# Nanobody design against a bacterial glyoxalase-family protein

The target is a bacterial protein of the glyoxalase/bleomycin resistance protein/dioxygenase superfamily. The site centres on a proline-rich stretch that runs into a short helix and the loop beyond it.

Target sequence: MLTSFYPVICTPRIQESRAFYTDLLGFAPTFEADWYVSLRRPGPLPYELALLDPAHPTLPEAYRTPVRGLLLNLEVEDVDAEWERLVVGEGLKPELELRDEDFGQRHFIVADPGGVLVDVITPIPPSGDFAAQYVPAGDRPEAPTRTRTGVHSARDQDPRAAMDG

Starting binder, a 118-residue nanobody: QVQLQESGGGLVQAGGSLRLSCAASGSISSIYFMGWYRQAPGKEREFVAAIDNEDSTYYADSVKGRFTISRDNAKNTVYLQMNSLKPEDTAVYYCAVFEVGASPTFYWGQGTQVTVSS

Modelled complex:
């Protein structure tokens, strides 16, 4: 049974990216080292990510490279408020300016210090053409009801913790 | 699963009014918006109006100022008040619920016929 799922972003700019996610996007650190940072958004759901130095020997040698082509979706209640806060207030450069998409998103895109795109989205009704492309609900397995307890802490995923045994 | 029960369609003269309703039941806690799409014979289905879980409303340009969507939170029911109806509004009107997140999904009602005579 899967007990957690989170991306680990390879970047040489760990401290700059850590500040981006904590100071601007509301994540909190749960483990910090010069080569690895674990981040969690406070709240009932386990929204987690981590930052990893790509030079660290835990990676197979052929894979020690900064991440490219990653886009993170942050769905929010009010993307216009986030635009005002992040772009107007904090001065972040939008890589894509705030706009509506026929496929059902109002969004803008910024980049983290390592070039990872962050797509800030409020869902809107898609056009009829795009509405037909969504998977019919009758063909889906019913998702398990989630209880609030049993959320993994990032300390359980701390690479240094395994060395105590 | 979300299940949709539509009502309120019918025949009306141009300039008249009609009110559609759609009740949603089942696993409704993850619904992002409820609304209406319509399909005229020989045409593609098109967006009409929707209301989201924060009571923001959305309208197609062709219906703005004539149609009003509203929600009764106690019943998980949406209403479409259609005023100043035109023959171009003739279509089957489908209630729709959109669930959002990692696995976005549409749920569709069976449709209700609205016919506007000239």
């Amino acid at each position: 049974m899967l007990t957690s799922f989170y991306p680990v972003i390879c970047t040489p700019r760990i401290q700059e990216s850590r500040a981006f996610y904590t100071d601007l996007l509301g994540f909190a650190p749960t483990f910090e080292a010069d080569w690895y940072v674990s981040l969690r958004r406070p709240g009932p759901l386990p929204y987690e990510l981590a930052l990893l130095d790509p030079a660290h020997p835990t990676l197979p040698e052929a894979y020690r490279t900064p991440v490219r082509g990653l886009l993170l979706n942050l769905e929010v209640e009010d993307v216009d408020a986030e635009w005002e806060r992040l772009v107007v207030g904090e001065g972040l450069k939008p890589e894509l300016e705030l706009r509506d998409e026929d496929f059902g998103q109002r969004h803008f895109i910024v980049a983290d210090p390592g070039g990872v795109l962050v797509d800030v989205i409020t869902p809107i009704p898609p056009s009829g053409d795009f509405a037909a492309q969504y998977v019919p609900a009758g063909d889906r397995p019913e998702a398990p009801t989630r209880t609030r307890t049993g959320v993994h802490s990032a300390r359980d995923q701390d690479p240094r913790a395994a060395m105590d045994g | 699963q979300v299940q949709l029960q539509e009502s309120g369609g019918g025949l009306v003269q141009a300039g008249g009014s009609l009110r559609l309703s759609c009740a949603a039941s089942g696993s409704i806690s993850s619904i992002y918006f409820m609304g209406w799409y319509r399909q005229a014979p020989g045409k593609e289905r098109e967006f009409v109006a929707a209301i989201d879980n924060e009571d923001s409303t959305y309208y197609a340009d062709s219906v703005k100022g004539r149609f009003t969507i509203s929600r009764d939170n106690a019943k998980n029911t949406v209403y479409l008040q259609m005023n100043s109806l035109k023959p171009e509004d003739t279509a089957v009107y489908y209630c729709a619920v959109f669930e959002v997140g990692a696995s976005p999904t549409f749920y569709w009602g069976q449709g209700t016929q609205v016919t506007v005579s000239s």

Every structure and binding outcome here is a computed prediction, untested at the bench. Numbering runs sequentially along each chain and follows no antibody scheme. Changes are always in the binder, and each design is built from and compared with the working design, meaning the best so far.

At the start, binder Y32, F33, F47 and Y58 cover the target's P123 to P126 stretch, and binder Y37 hydrogen-bonds to the backbone of target P126. Binder F98, F106 and W108 gather around target A131 and Y134.

## CDR1 and CDR2 at the proline-rich stretch

When you put F33->A + Y58->V into the binder, predicted affinity falls sharply. Binder F33 lies against target I124, P125 and P126, and binder Y58 also meets P125. The variant cannot be placed reliably on the target. Aromatic rings make good partners for proline, so their loss is a plausible cause, though the two changes cannot be separated.

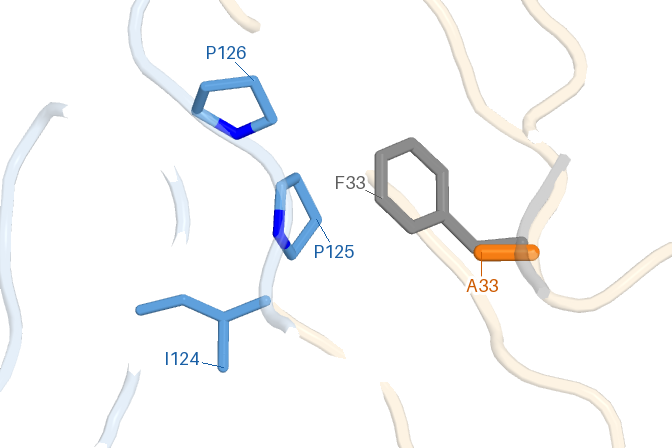
F33->A overlaid on the earlier pose by target I124, P125 and P126, with the old side chain gray, the new one orange and target residues blue. Each close-up shows one of several predicted models, with close polar atoms joined by dashes; a bond that most other predictions lack is treated as absent in the text.

Once the A50->N + Y58->G variant is considered, binding is expected to decrease greatly. Binder A50 only grazes target P125, while Y58 rests against it, and no dependable binding mode emerges after the changes. Glycine removes the ring and asparagine adds polar bulk, both probably poor matches for a nonpolar proline.

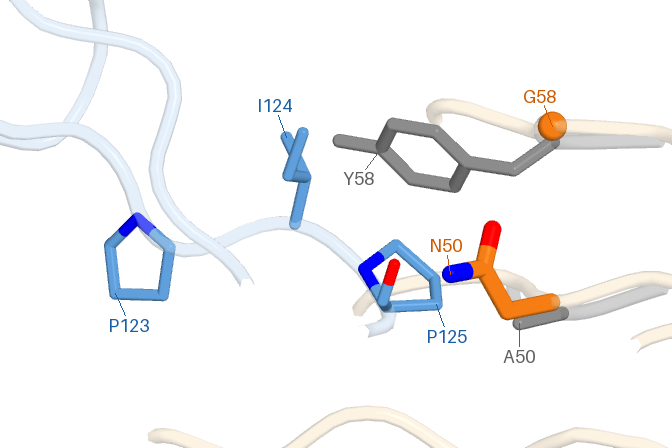
A50->N + Y58->G overlaid on the earlier pose, with target P123, I124 and P125.

## CDR3 by the short helix

The short version for P104->V + F106->N: worse predicted binding. Binder F106 spans target P126, A131 and Y134, and binder P104 brushes Y134. The variant's placement is uncertain, but a small polar asparagine seems unlikely to cover that hydrophobic patch as phenylalanine does.

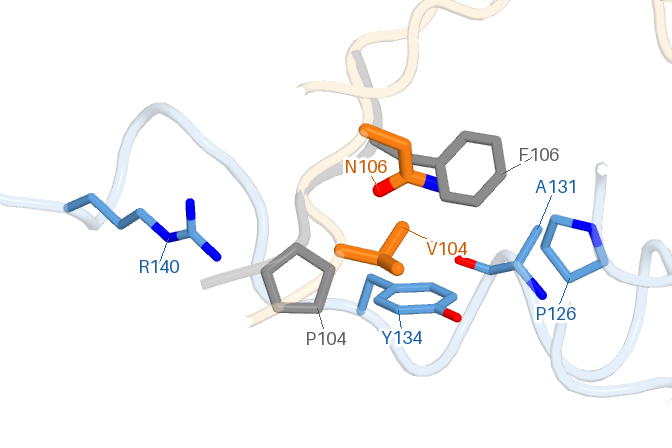
P104->V + F106->N overlaid on the earlier pose, with target P126, A131, Y134 and R140.

Modelled binding strength for G101->P + S103->A seems about level with the working design. Neither original residue keeps a contact with the target. Afterwards the binder shifts, its P101 just reaches target E75, and its A103 remains free. These loop positions appear to tolerate the pair, but it is not kept.

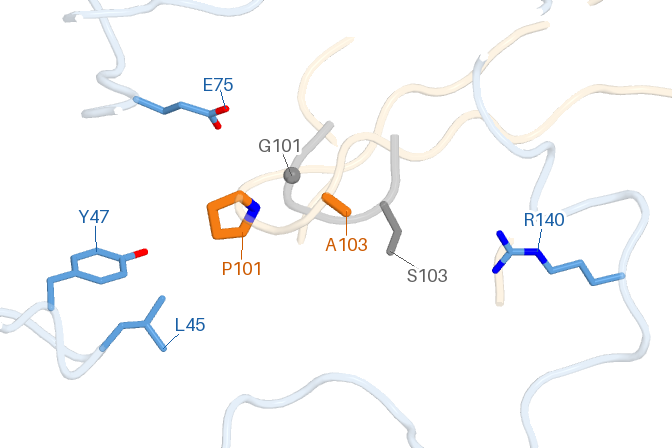
G101->P + S103->A, with target L45, Y47, E75 and R140.

## Aromatic side chains across the binding face

Put Y32->T + F33->D into the binder and computed affinity drops steeply. The original rings together cover target P123 through P126, and the variant has no trustworthy placement. Aspartate probably suits this surface badly, since proline and isoleucine side chains offer nothing to offset a buried charge.

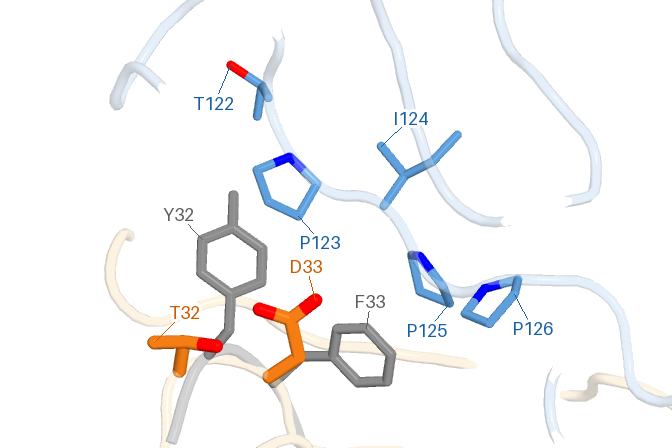
Y32->T + F33->D overlaid on the earlier pose, with target T122 through P126.

With P104->V + F106->Y, binding is expected to decrease. Tyrosine keeps the ring that meets target P126, A131 and Y134, yet the prediction settles on no clear arrangement. The added hydroxyl may fit poorly, or the loop may need its proline: both designs containing P104->V lose ground.

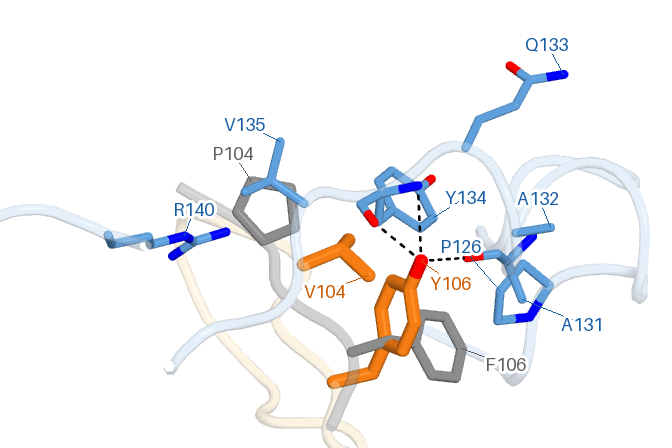
P104->V + F106->Y, with target residues including P126, A131 and Y134.

The short version for Y58->L + T105->G: binding is predicted to weaken. Binder Y58 leans on target P125, while binder T105 skims target Y134, V135 and P136. The new contacts are uncertain. Leucine is hydrophobic but lacks a flat face for the proline, and glycine may loosen CDR3.

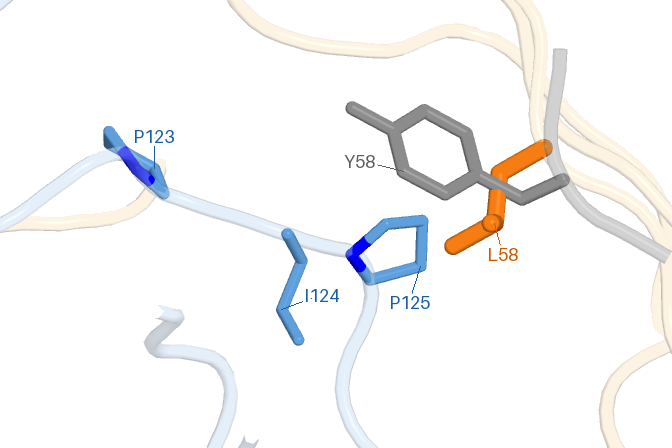
Y58->L, with target P123, I124 and P125.

Predicted binding strength for Y32->L + A50->D seems far lower than for the working design. Binder Y32 contacts target P123, and binder A50 sits at the edge of target P125. The variant finds no convincing fit, and a carboxylate beside the proline is a reasonable suspect alongside the lost ring.

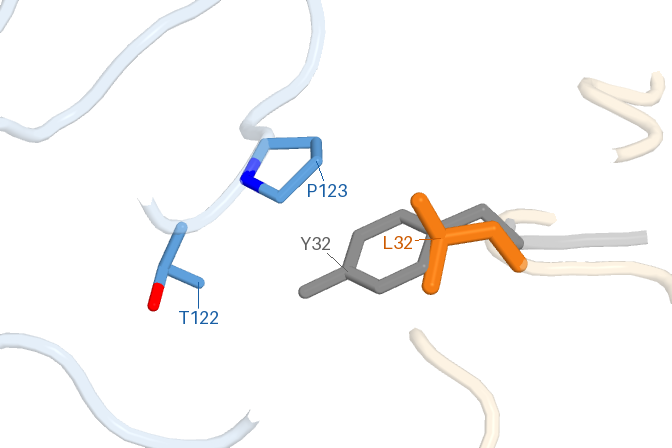
Y32->L overlaid on the earlier pose, with target T122 and P123.

When you introduce Y32->G + Y58->I, modelled affinity falls. The rings that meet target P123 and P125 are both gone, and the binder's position becomes uncertain. Valine, leucine and isoleucine at binder position 58 have now all appeared in losing pairs, which suggests that hydrophobicity alone is not enough there.

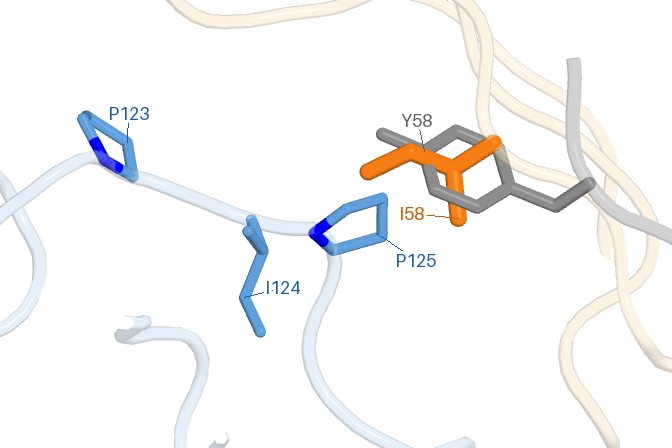
Y58->I, with target P123, I124 and P125.

For the F98->Y + G101->S variant, binding is expected to stay roughly level. Binder F98 sits against target Y134, whereas the tyrosine only brushes target P123. Binder position 101 has no lasting contact either way. That particular contact with Y134 therefore looks dispensable. The starting sequence remains the working design.

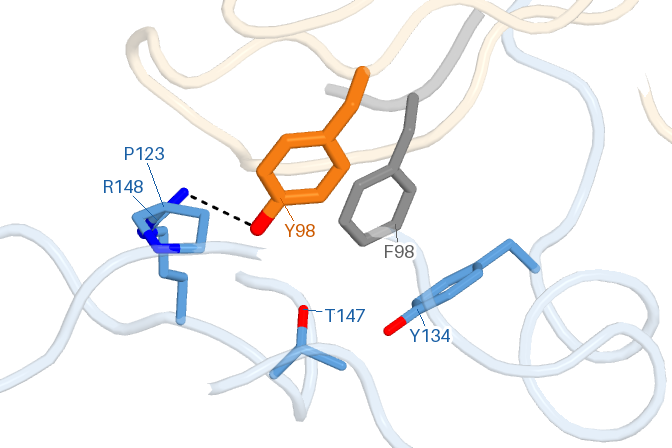
F98->Y, with target P123, Y134, T147 and R148.

## CDR2 and CDR3 at the rim and centre

The short version for N53->S + E99->R: much better predicted binding. Neither position holds a target contact before or after, but the binder shifts. Its F98 moves from target Y134 onto P125 and P126, and its V100 also meets P126. Binder Y32 leaves target P123, and binder E54 no longer sits near the like-charged target E77.

Fuller coverage of the prolines and less repulsion could explain the gain, though the contacts do not show which change drives the shift. Both go into the working design.

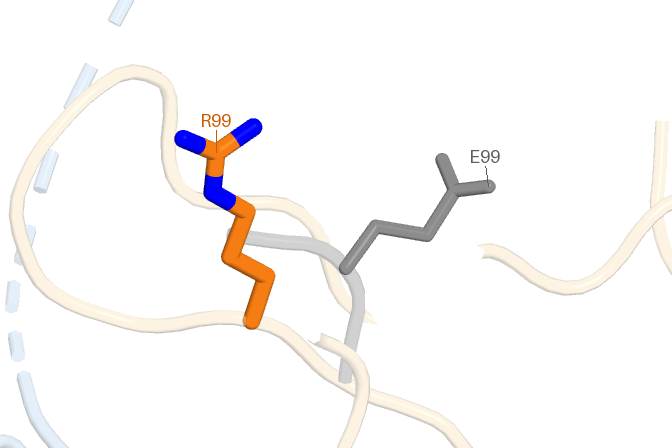
E99->R with the old binder overlaid on the new pose and no target residue near enough to draw.

Computed binding strength for P104->K + F106->H seems far lower than for the new working design. There, binder P104 rests on target Y134 and hydrogen-bonds through its backbone to target R140, while binder F106 still spans target P126, A131 and Y134. The variant cannot be positioned with confidence. Histidine is probably too polar for that patch, and lysine both frees the backbone and may bring positive charge near R140.

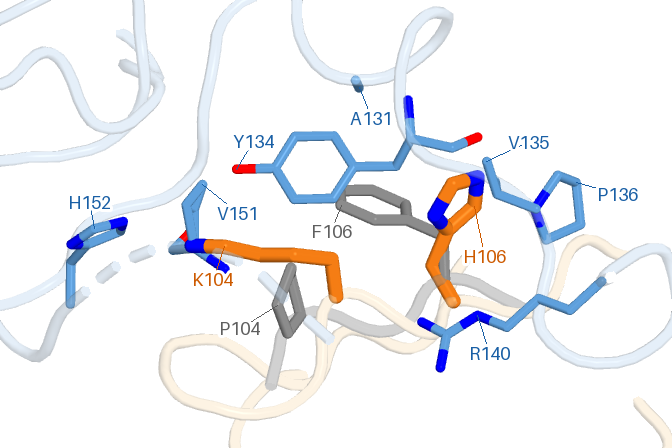
P104->K + F106->H overlaid on the earlier pose, with target residues including A131, Y134 and R140.

When you put Y58->H + F98->Y into the binder, predicted affinity falls a long way. Beforehand, binder Y58 covers target I124 and P125, and binder F98 covers P125 and P126. The variant docks differently: its H58 meets target V135, and its Y98 contacts target P126 and F130 while hydrogen-bonding to the backbone of target F103.

The new bond apparently does not repay the lost contacts. F98->Y was tolerated earlier, so either histidine is responsible or position 98 has become more demanding since the shift.

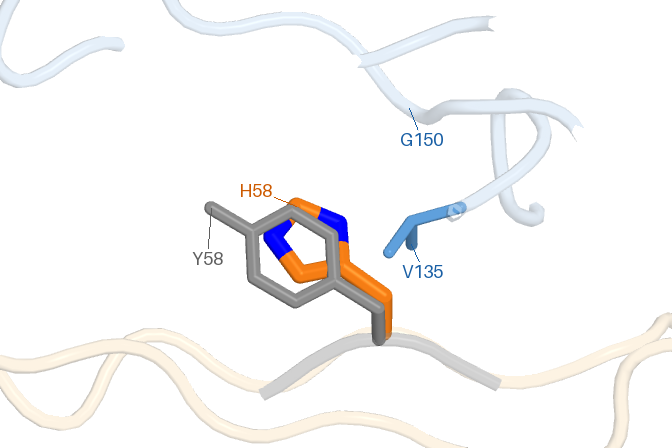
Y58->H with the old binder overlaid on the new pose, beside target V135 and G150.

Once E54->R + T105->Y is considered, binding is expected to increase. Binder E54 has no stable partner, but R54 lies along target E77 and hydrogen-bonds to its backbone. Binder T105 lightly touches target A137 and R140, and the tyrosine only grazes A137. The pose shifts, and binder V100 loses contact with target Y134.

Arginine suits this acidic edge and looks the likelier contributor, although it is not tested alone. Both changes are carried forward.

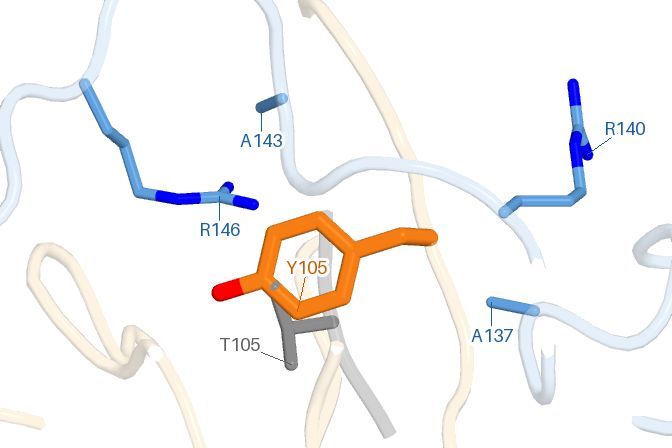
T105->Y, with target A137, R140, A143 and R146.

The short version for S103->G + P104->Y: worse binding is expected. The tyrosine meets target Y134 as the proline did, and in a shifted pose the glycine skims target D156, Q157 and D158. These contacts do not explain the loss, though a more flexible CDR3 might. The pair is dropped.

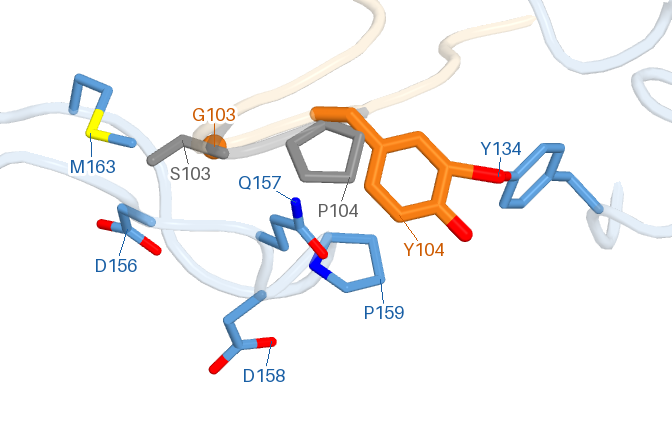
S103->G + P104->Y with the old binder overlaid on the new pose, beside target residues including Y134, D156, Q157 and D158.

## The whole interface

The best design overall carries N53->S + E54->R + E99->R + T105->Y. It is predicted to bind far better than the start, with moderate confidence in the modelled interface.

Final sequence: QVQLQESGGGLVQAGGSLRLSCAASGSISSIYFMGWYRQAPGKEREFVAAIDSRDSTYYADSVKGRFTISRDNAKNTVYLQMNSLKPEDTAVYYCAVFRVGASPYFYWGQGTQVTVSS

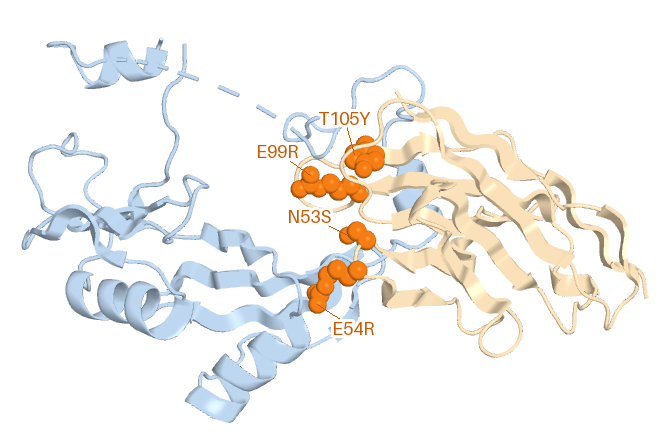
The whole final complex, with the target pale blue, the binder pale orange and side chains that differ from the start as orange spheres.

The predictions favor an aromatic face over target P123 to P126, supplied by binder F33, F47, Y58 and F98 with help from the nonpolar V100. Toward the helix, they favor binder Y37 bonding to the backbone of target P126, binder W108 against target A131, and a phenylalanine at binder 106 bridging target P126, A131 and Y134. Proline at binder 104 meets Y134 and may also hold the loop in shape.

At the rim, they favor the pairs that replace binder glutamates 54 and 99 with arginine, R54 reaching target E77 and R99 making no steady contact. Because every change comes paired, preferences at single positions remain inferences. On that footing, avoid small, aliphatic or polar replacements for the central rings, polar or acidic bulk at binder 50, and loss of the proline at binder 104.